Mutational analysis of an antibody Fv against a DUF2949 domain-containing protein

The target is a DUF2949 domain-containing protein from Cyanobacteriota, possibly a single domain of it, with the sequence: MTANRYQQLIDFLTQEVGISTESINIALKSCQQQQGPLPMILWQYGLITLEQLNEVFHWIETSFGPDETYNITINCEK

The starting antibody Fv has these heavy (VH) and light (VL) variable domains: VH: QVQLVQSGAEVKKPGASVKVSCKASGYSITDYGIGWFRQAPGQGLEWIGDIIVLYGNTNYNEIFKGKATMTADTSTNTAYMELSSLRSEDTAVYYCSRSLQLPILEYWGQGTLVTVSS VL: DIQMTQRPDSLSASVGDRVTMSCKSSQSVPLNNDGKYRLTWYQQKPGQPPKLLIYWASTRYSGVPDRFSGSGSGTDFTFTISSLQPEDIATYYCQNGFGPTLTFGQGTKVEIK

Folding the sequences together gives this model.
């Protein structure tokens, strides 16, 4: 379940938000060290704007439910 | 008109703590990231960390983890940075800055001089 | 660790001179989604906060005069003042946003002869 949601997030980032695969890979490498949620790592690395970050969290809420948005539970530990 | 207005200069003794405020006007601090920096006398700029107020997410420079704490109060539109266990080498001008996308730092507060002396 | 090295540490030039300074990153500066380098230049006058001049290596921020420009790629970047003015006396900093870490160069101080 978590792995499927994680892949859906990656697909949204690349296909709808337009984040490059190289940028995703940069963020994924950092996630293992920082254990932060992938959208926050993308922000921290300057790979998305705050507007795009808001778009991503809105998509998470509409796709997985409002508790996921506020908990920021999708992270890179796996 | 976008402004970041910081609290006034502080003189502290070693071992004390200081809390610097950064009040935003002309926009809501929930709409932008806020970064914190310092500059020792005659030296360059050093990044302390940043905060996304809306989400409560913080990111610290490793050398400031456990020493700096960033918070915000949305009801007063004010960000805060607290340094603990002050030492003389913490003497610096401390800045807040606003960013829509890192590393672009568009607006800066006027700076807060913190002097740590015995 | 990322290191940003600026050269020279200081320079002195006459009004109207072309001024050039360099910024070298210890690692390749990352690209944004549009393929532009995430490198920023700031001006700081004594007693003032830094002022944003150039972002994405070569994009002038709104209201910045045309005499200021940036260029470069990879690890090597250049900032140019095409015709130095008296109000350009300042220290200039480059900044790299490599990951969550923001790193500044040590600065290049510009003075008028």
């Amino acid at each position: 379940m978590t792995a499927n949601r994680y892949q859906q997030l990656i697909d949204f980032l690349t296909q709808e938000v337009g984040i490059s695969t190289e940028s995703i890979n940069i963020a994924l490498k950092s996630c293992q060290q920082q254990q932060g949620p992938l959208p926050m790592i993308l922000w921290q690395y300057g790979l998305i704007t705050l507007e795009q970050l808001n778009e991503v969290f809105h998509w998470i809420e509409t796709s997985f439910g409002p508790d996921e948005t506020y908990n920021i539970t999708i992270n890179c530990e796996k | 008109q976008v402004q970041l207005v910081q609290s006034g200069a502080e003189v502290k003794k070693p071992g004390a703590s200081v809390k610097v405020s950064c009040k935003a006007s002309g926009y809501s601090i929930t709409d932008y990231g806020i970064g914190w920096f310092r500059q020792a006398p005659g030296q360059g700029l050093e990044w302390i960390g940043d905060i996304i107020v809306l989400y409560g997410n913080t990111n610290y420079n490793e050398i400031f983890k456990g020493k700096a704490t960033m918070t915000a109060d949305t009801s007063t539109n004010t960000a805060y940075m607290e340094l603990s266990s002050l030492r003389s080498e913490d003497t610096a001008v401390y800045y807040c800055s606003r960013s829509l996308q890192l590393p672009i730092l568009e607006y800066w507060g006027q700076g807060t001089l913190v002097t740590v002396s015995s | 660790d990322i290191q940003m090295t600026q050269r020279p540490d200081s320079l002195s030039a006459s009004v109207g001179d072309r001024v050039t300074m360099s910024c070298k990153s210890s690692q390749s500066v990352p690209l944004n989604n549009d393929g532009k380098y995430r490198l920023t230049w700031y001006q700081q006058k004594p007693g003032q906060p830094p002022k944003l001049l150039i972002y994405w290596a070569s994009t002038r921020y709104s209201g910045v005069p045309d005499r200021f420009s940036g260029s470069g790629s990879g690890t090597d970047f250049t900032f140019t003042i095409s015709s130095l003015q008296p109000e350009d006396i300042a220290t200039y900093y480059c900044q790299n946003g490599f990951g969550p870490t923001l790193t500044f160069g040590q600065g290049t101080k510009v003075e008028i002869k």

The target site comprises the helical residues Ser23, Met40, Trp43, Gln44, Tyr45, Leu50, Glu51, Leu53, Asn54 and Phe57, and the loop residues Gly18 to Ser20, Gln34 and Gly46 to Thr49. Numbering runs sequentially along each chain, and antibody residues are marked heavy or light. All structures and outcomes here are computed predictions, and real binding may differ. Each variant is made from and compared with the baseline, the best design so far, which is initially an Fv with no reliable placement on the target.

The first variant, heavy p.Leu102Gly in CDR-H3 with light p.Asn33Tyr in CDR-L1, is predicted to be harmful. It removes a hydrophobic side chain from one loop and adds an aromatic ring to another. Neither design is placed with confidence, so contacts cannot explain the result.

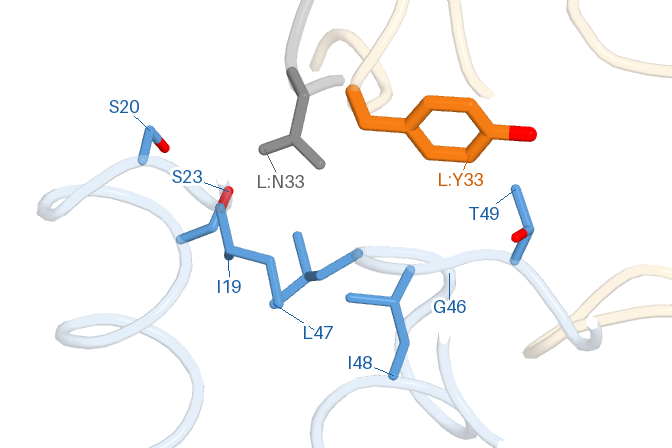
Light p.Asn33Tyr, with the old side chain in gray, the new one in orange, and target residues including Ile19, Ser20 and Ser23 in blue. The close-ups each come from a single predicted structure, whose polar contacts are dashed; a bond that most other predictions lack is treated as absent in the text.

Heavy p.Gln101Leu in CDR-H3 with light p.Gly99Asn in CDR-L3 is inferior by the score. One loop loses an amide and the other a flexible glycine, but the binding mode remains uncertain and offers no explanation.

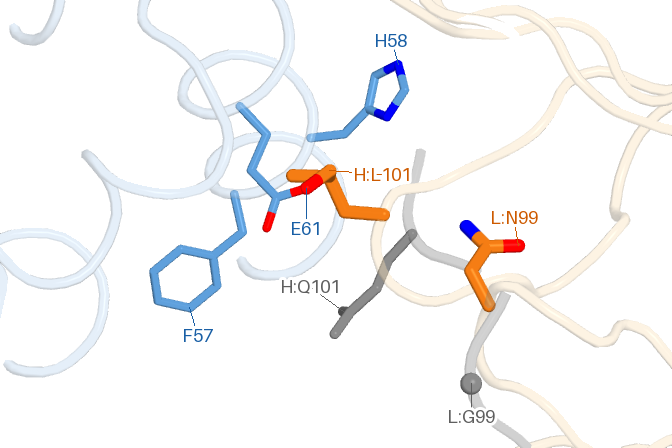
Heavy p.Gln101Leu and light p.Gly99Asn, with the old binder laid onto the new pose beside target Phe57, His58 and Glu61.

Heavy p.Leu54Lys in CDR-H2 with heavy p.Leu100Glu in CDR-H3 is predicted to be beneficial, and the pair enters the baseline. A defined pose emerges, in which heavy Glu100 forms a backbone-to-backbone hydrogen bond with target Leu50 and heavy Lys54 grazes target Asn54. That bond does not require glutamate, whose charge lies unfavorably close to target Glu51. The contacts therefore do not reveal which mutation matters.

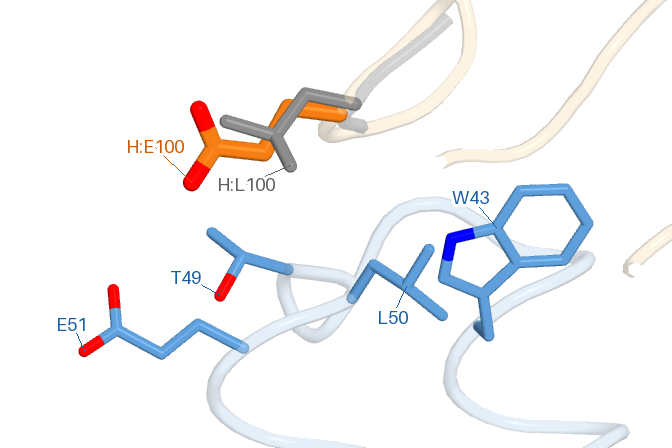
Heavy p.Leu100Glu with target Trp43, Thr49, Leu50 and Glu51.

Light p.Asn33Asp is predicted to be neutral and is not retained. The asparagine rests against target Ile19 and hydrogen-bonds to target Ser23 and the backbones of Ser20 and Leu47. Aspartate, whose side chain accepts hydrogen bonds but cannot donate them, concentrates on the two serines. Elsewhere, light Phe98 gains packing with target Tyr45 while contacts with target Trp43, Gln44 and the Tyr45 backbone are lost, and these changes may cancel.

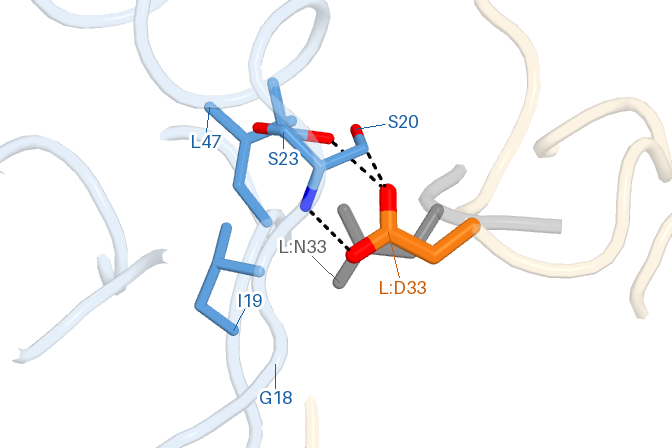
Light p.Asn33Asp with target Gly18, Ile19, Ser20, Ser23 and Leu47.

Heavy p.Tyr55Asn, in CDR-H2, is predicted to be strongly deleterious. The tyrosine lies against target Met40, Leu53, Asn54 and Phe57 and hydrogen-bonds to Asn54, whereas the variant has no dependable pose. Asparagine can still form hydrogen bonds, but is probably too small and polar to cover this largely hydrophobic patch.

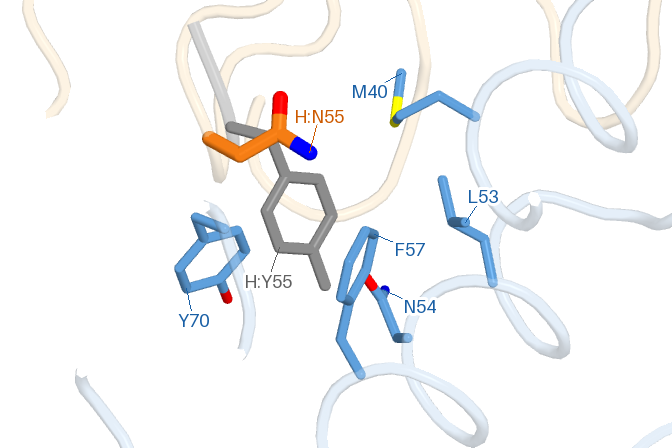
Heavy p.Tyr55Asn with target Met40, Leu53, Asn54 and Phe57.

Heavy p.Asn59Arg with heavy p.Glu100Ile is expected to hurt considerably. In the baseline, heavy Asn59 only brushes target Gln44, while heavy Glu100 bonds to the backbone of target Leu50. Although isoleucine removes the like charge near target Glu51, the pose becomes uncertain. Its branched side chain may disturb the loop, or the long arginine may fit poorly.

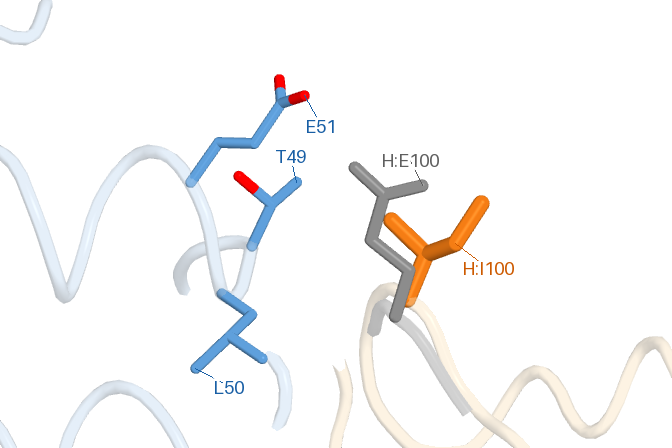
Heavy p.Glu100Ile with target Thr49, Leu50 and Glu51.

Light p.Gly97Leu, in CDR-L3, is predicted to be helpful and is carried forward. Glycine makes no consistent contact, whereas leucine packs against target Tyr45. As this is the only mutation, the gain belongs to it, and plausibly comes from placing a nonpolar side chain against the aromatic ring.

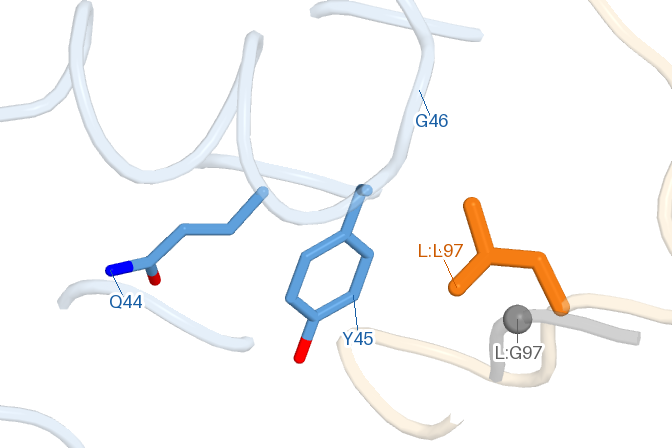
Light p.Gly97Leu with target Gln44, Tyr45 and Gly46.

Heavy p.Tyr55Leu with heavy p.Leu102Phe is far inferior by the score. Beforehand, heavy Tyr55 covers its hydrophobic patch and bonds to target Asn54, and heavy Leu102 sits against target Trp43 and Gln44. Afterward, the Fv cannot be placed reliably. Hydrophobicity alone may be no substitute for the tyrosine's ring and hydroxyl, although the bulkier phenylalanine could also be responsible.

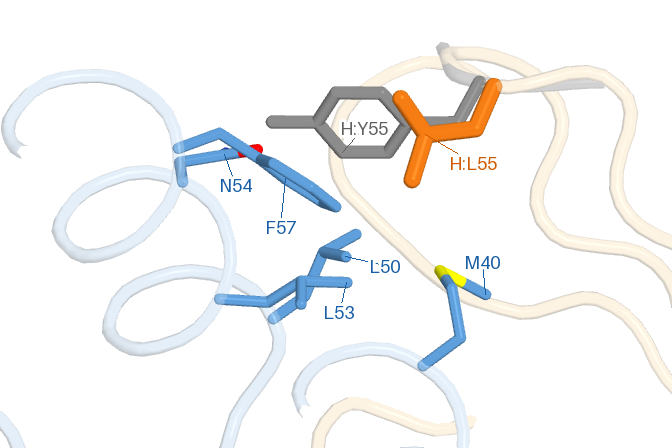
Heavy p.Tyr55Leu with target Met40, Leu50, Leu53, Asn54 and Phe57.

Light p.Arg38Leu in CDR-L1 with light p.Leu97Gly is expected to hurt. The arginine's hydrogen bond to the backbone of target Tyr45 gives way to marginal leucine contacts with target Tyr45 and Gly46, and the glycine gives up the packing against Tyr45. Heavy Gln101 gains contact with target Gly46, while heavy Asp50 leaves target Trp43. Reversing the earlier gain at light position 97 probably contributes to the decline.

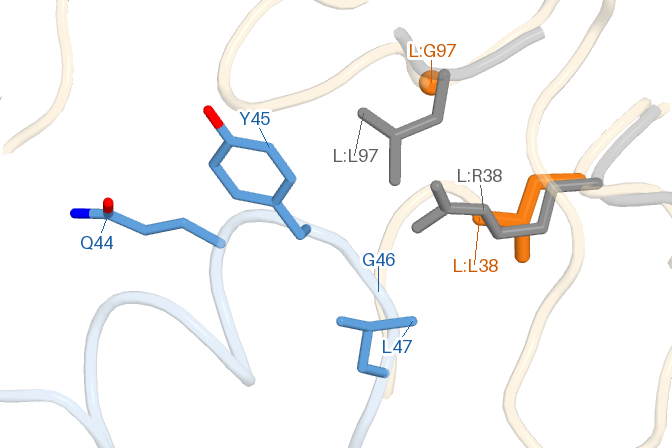
Light p.Arg38Leu and light p.Leu97Gly with target Gln44, Tyr45, Gly46 and Leu47.

Light p.Pro100Gly is predicted to be harmless, and the baseline is unchanged. This CDR-L3 proline leans on target Tyr45, while glycine only skims target Gln44 and Tyr45. The proline's packing thus appears less important than that of light Leu97 against the same residue.

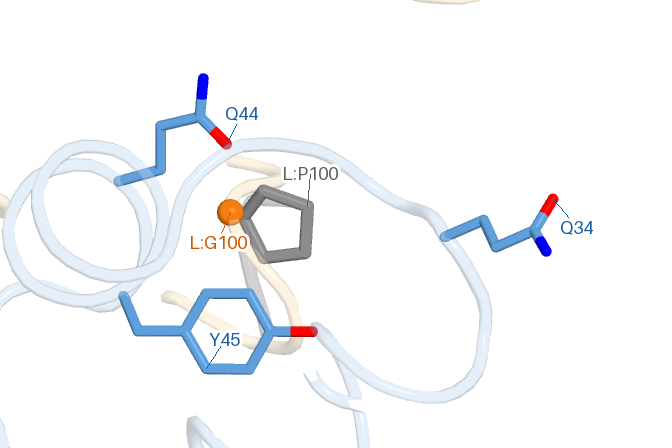
Light p.Pro100Gly with target Gln34, Gln44 and Tyr45.

Heavy p.Leu102Arg with light p.Arg38Leu is superior by the score, and both mutations join the baseline. Heavy Arg102 preserves the packing against target Trp43 and Gln44 and adds a hydrogen bond to the Gln44 backbone, consistent with a side chain that combines a long nonpolar stem with a polar tip. The bond from light position 38 to target Tyr45 is again lost, as is the contact of heavy Asp50 with target Trp43. The new arginine is a plausible source of the gain, but neither mutation is tested alone.

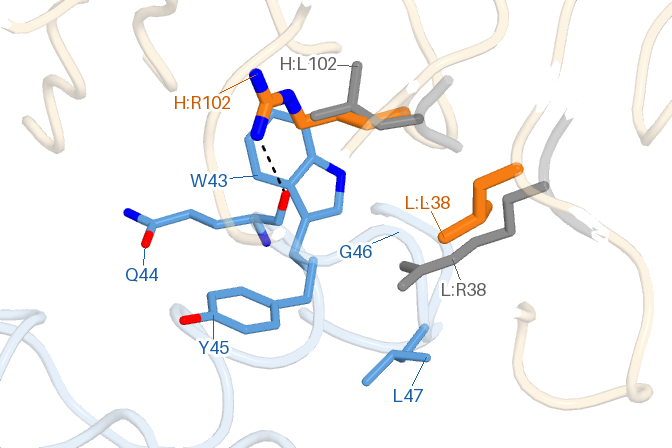
Heavy p.Leu102Arg and light p.Arg38Leu with target Trp43, Gln44, Tyr45, Gly46 and Leu47.

Heavy p.Arg102Ser with light p.Gly99Ser is predicted to be very harmful. Local contacts explain little, since heavy Ser102 keeps the arginine's types of contact and light position 99 remains peripheral. The pose shifts, however, so that heavy Ile52 loses target Leu50 and heavy Tyr55 loses target Met40 and Leu53. New contacts with target Gln44 and Phe57 apparently do not replace this hydrophobic packing.

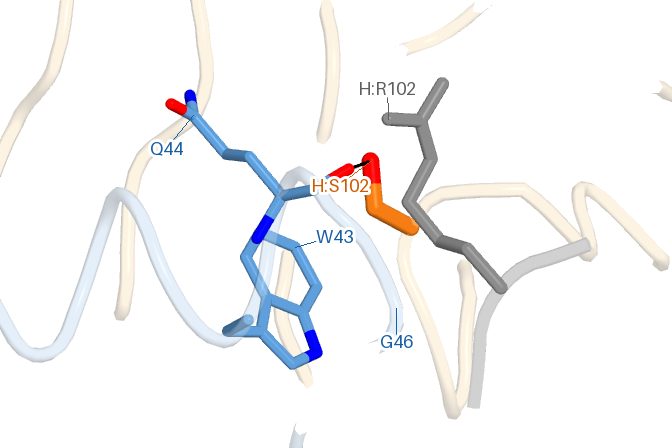
Heavy p.Arg102Ser with target Trp43, Gln44 and Gly46.

Heavy p.Tyr55Ile with heavy p.Arg102Asp is expected to hurt greatly. Isoleucine still meets target Leu53, Asn54 and Phe57, but lacks the Met40 contact and the Asn54 hydrogen bond. Aspartate has only a backbone-to-backbone bond with target Gln44. In the altered pose, heavy Lys54 reaches target Leu50 and heavy Gln101 engages target Trp43, while heavy Ile52, Asn57 and Glu100 lose contacts. Both shorter side chains may leave the helical surface poorly covered.

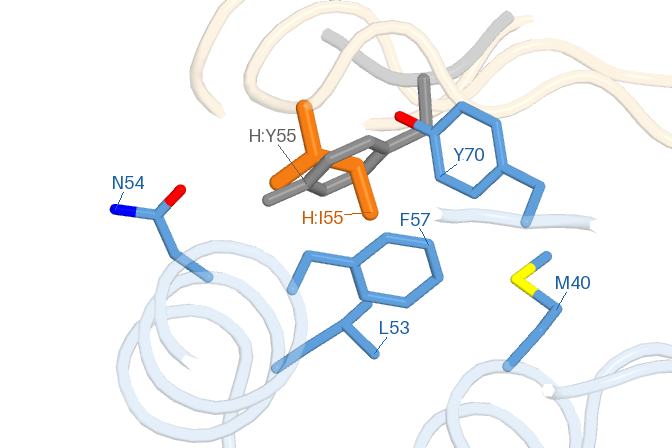
Heavy p.Tyr55Ile with target Met40, Leu53, Asn54 and Phe57.

Heavy p.Lys54His with heavy p.Gln101Asp is predicted to be neutral and is not adopted. Histidine gives up only a faint contact with target Asn54. The glutamine bonds to the backbone of target Gly46 and lies along Ile48 and Thr49, whereas aspartate keeps target Thr49 and bonds to the Leu50 backbone. Heavy Tyr32 and Glu100 gain packing against target Leu50, which may offset other lost contacts of heavy Ile52 and Glu100, including the latter's backbone bond.

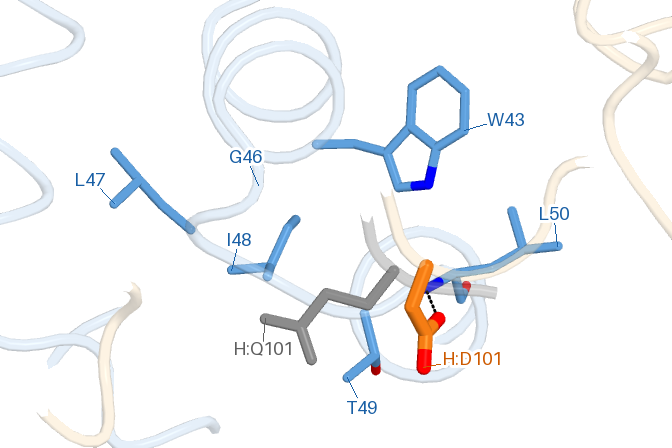
Heavy p.Gln101Asp with target Gly46, Ile48, Thr49 and Leu50.

Heavy p.Asn57Leu in CDR-H2 with heavy p.Arg102Asp is markedly inferior by the score. Leucine keeps the asparagine's contact with target Met40 and adds target Pro37 and Phe57, but cannot reproduce its hydrogen bond to target Gln44. Aspartate again forfeits packing against target Trp43 and Gln44. The Fv moves, separating heavy Tyr55 from target Met40 and heavy Ile52 from target Leu50. Both variants carrying heavy Asp102 fare badly, which casts suspicion on it without isolating its effect.

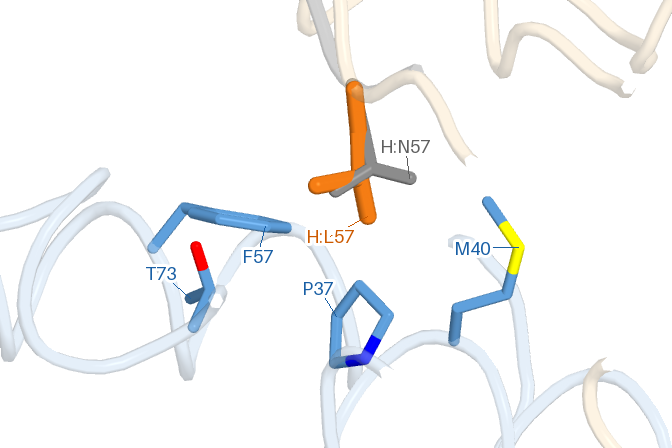
Heavy p.Asn57Leu, with the old binder laid onto the new pose beside target Pro37, Met40, Phe57 and Thr73.

Light p.Leu97Thr is predicted to be deleterious. Packing against target Tyr45 is exchanged for a hydrogen bond to the backbone of target Gln44. Heavy Asn57 also loses its bond to that glutamine, although heavy Asp50 and light Leu38 gain packing against target Trp43 and Gly46, respectively. Threonine probably offers too little nonpolar surface to replace leucine.

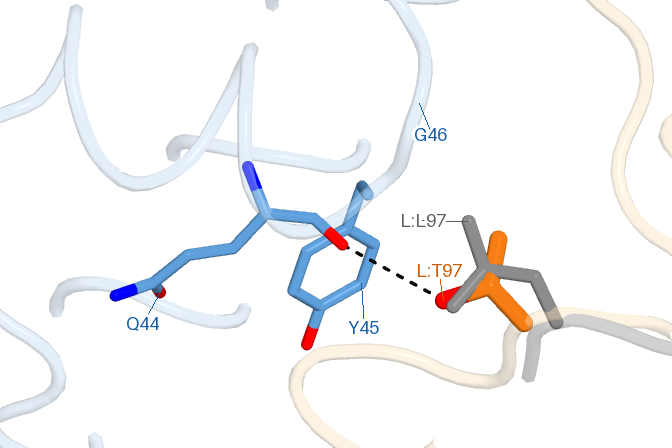
Light p.Leu97Thr with target Gln44, Tyr45 and Gly46.

Heavy p.Asp31Ser in CDR-H1 with light p.Leu97Asn is predicted to be harmful. Heavy position 31 stays at the fringe of target Leu50, and heavy Asp50 regains target Trp43. Light Asn97 makes the same exchange as threonine, leaving target Tyr45 for the Gln44 backbone. The repetition suggests that hydrophobic packing is worth more here than a hydrogen bond.

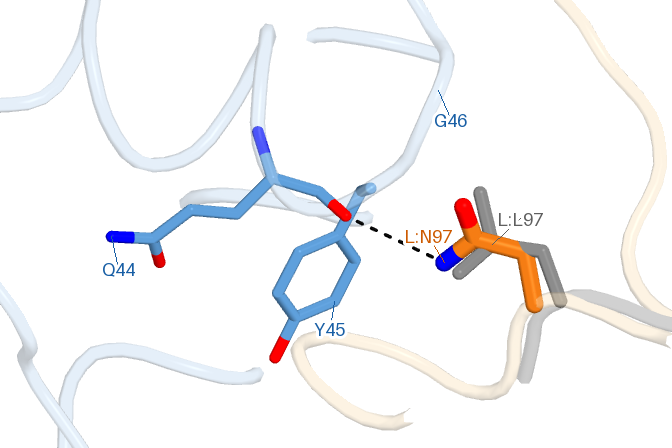
Light p.Leu97Asn with target Gln44, Tyr45 and Gly46.

Heavy p.Arg102Ile with light p.Thr101Pro is predicted to be severely deleterious. Isoleucine loses the arginine's hold on target Gln44 and scarcely reaches target Trp43. The pose changes and, despite some new contacts, heavy Tyr55 loses target Met40, Leu53 and its bond to Asn54. Light position 101 has no stable contact in either form, but proline could reshape CDR-L3, so either mutation may be at fault.

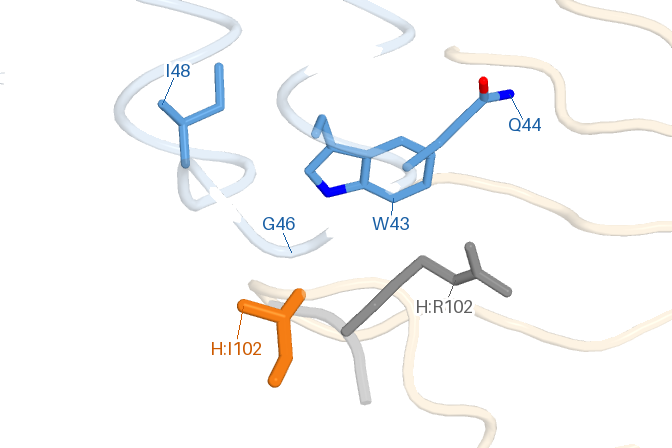
Heavy p.Arg102Ile with target Trp43, Gln44, Gly46 and Ile48.

The best design overall carries heavy p.Leu54Lys, p.Leu100Glu and p.Leu102Arg, together with light p.Arg38Leu and p.Gly97Leu. It is far superior to the starting Fv by the score, and its interface is predicted with moderate confidence.

Its sequence is: VH: QVQLVQSGAEVKKPGASVKVSCKASGYSITDYGIGWFRQAPGQGLEWIGDIIVKYGNTNYNEIFKGKATMTADTSTNTAYMELSSLRSEDTAVYYCSRSEQRPILEYWGQGTLVTVSS VL: DIQMTQRPDSLSASVGDRVTMSCKSSQSVPLNNDGKYLLTWYQQKPGQPPKLLIYWASTRYSGVPDRFSGSGSGTDFTFTISSLQPEDIATYYCQNLFGPTLTFGQGTKVEIK

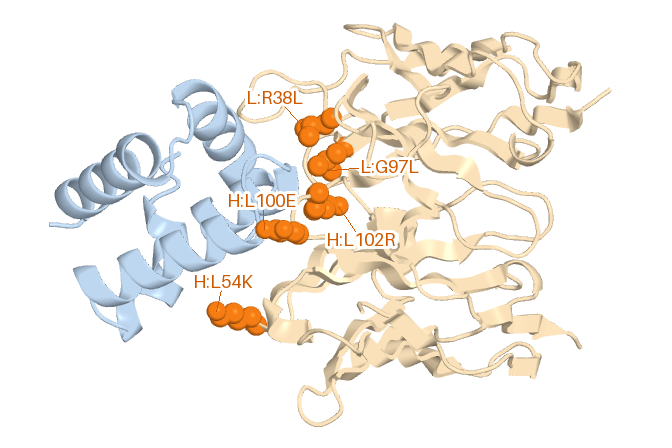
The whole final complex, with the target in pale blue, the binder in pale orange, and side chains that differ from the start as orange spheres.

The predictions favor a binder that covers two hydrophobic features of this target. Tyrosine at heavy position 55 spans target Met40, Leu53 and Phe57 while bonding to Asn54, and leucine at light position 97 covers target Tyr45. Single mutations support both preferences. Paired mutations suggest, less directly, that heavy position 102 suits arginine, which lies along target Trp43 and Gln44 and bonds to the Gln44 backbone.

Around these positions, the favored interface uses nonpolar heavy Ile52 against target Met40, Trp43 and Leu50, and the amide of heavy Asn57 against target Gln44. Heavy Glu100 and Gln101 hydrogen-bond to the target backbone at Leu50 and Gly46, and a small polar residue at light position 33, asparagine or aspartate, meets target Ser20 and Ser23. Light position 100 tolerates glycine, and heavy positions 54 and 101 tolerate histidine and aspartate together. The predictions argue against smaller residues at heavy position 55, glycine or polar residues at light position 97, and combinations that replace heavy Arg102 and draw CDR-H2 off its hydrophobic contacts, even when new contacts form elsewhere.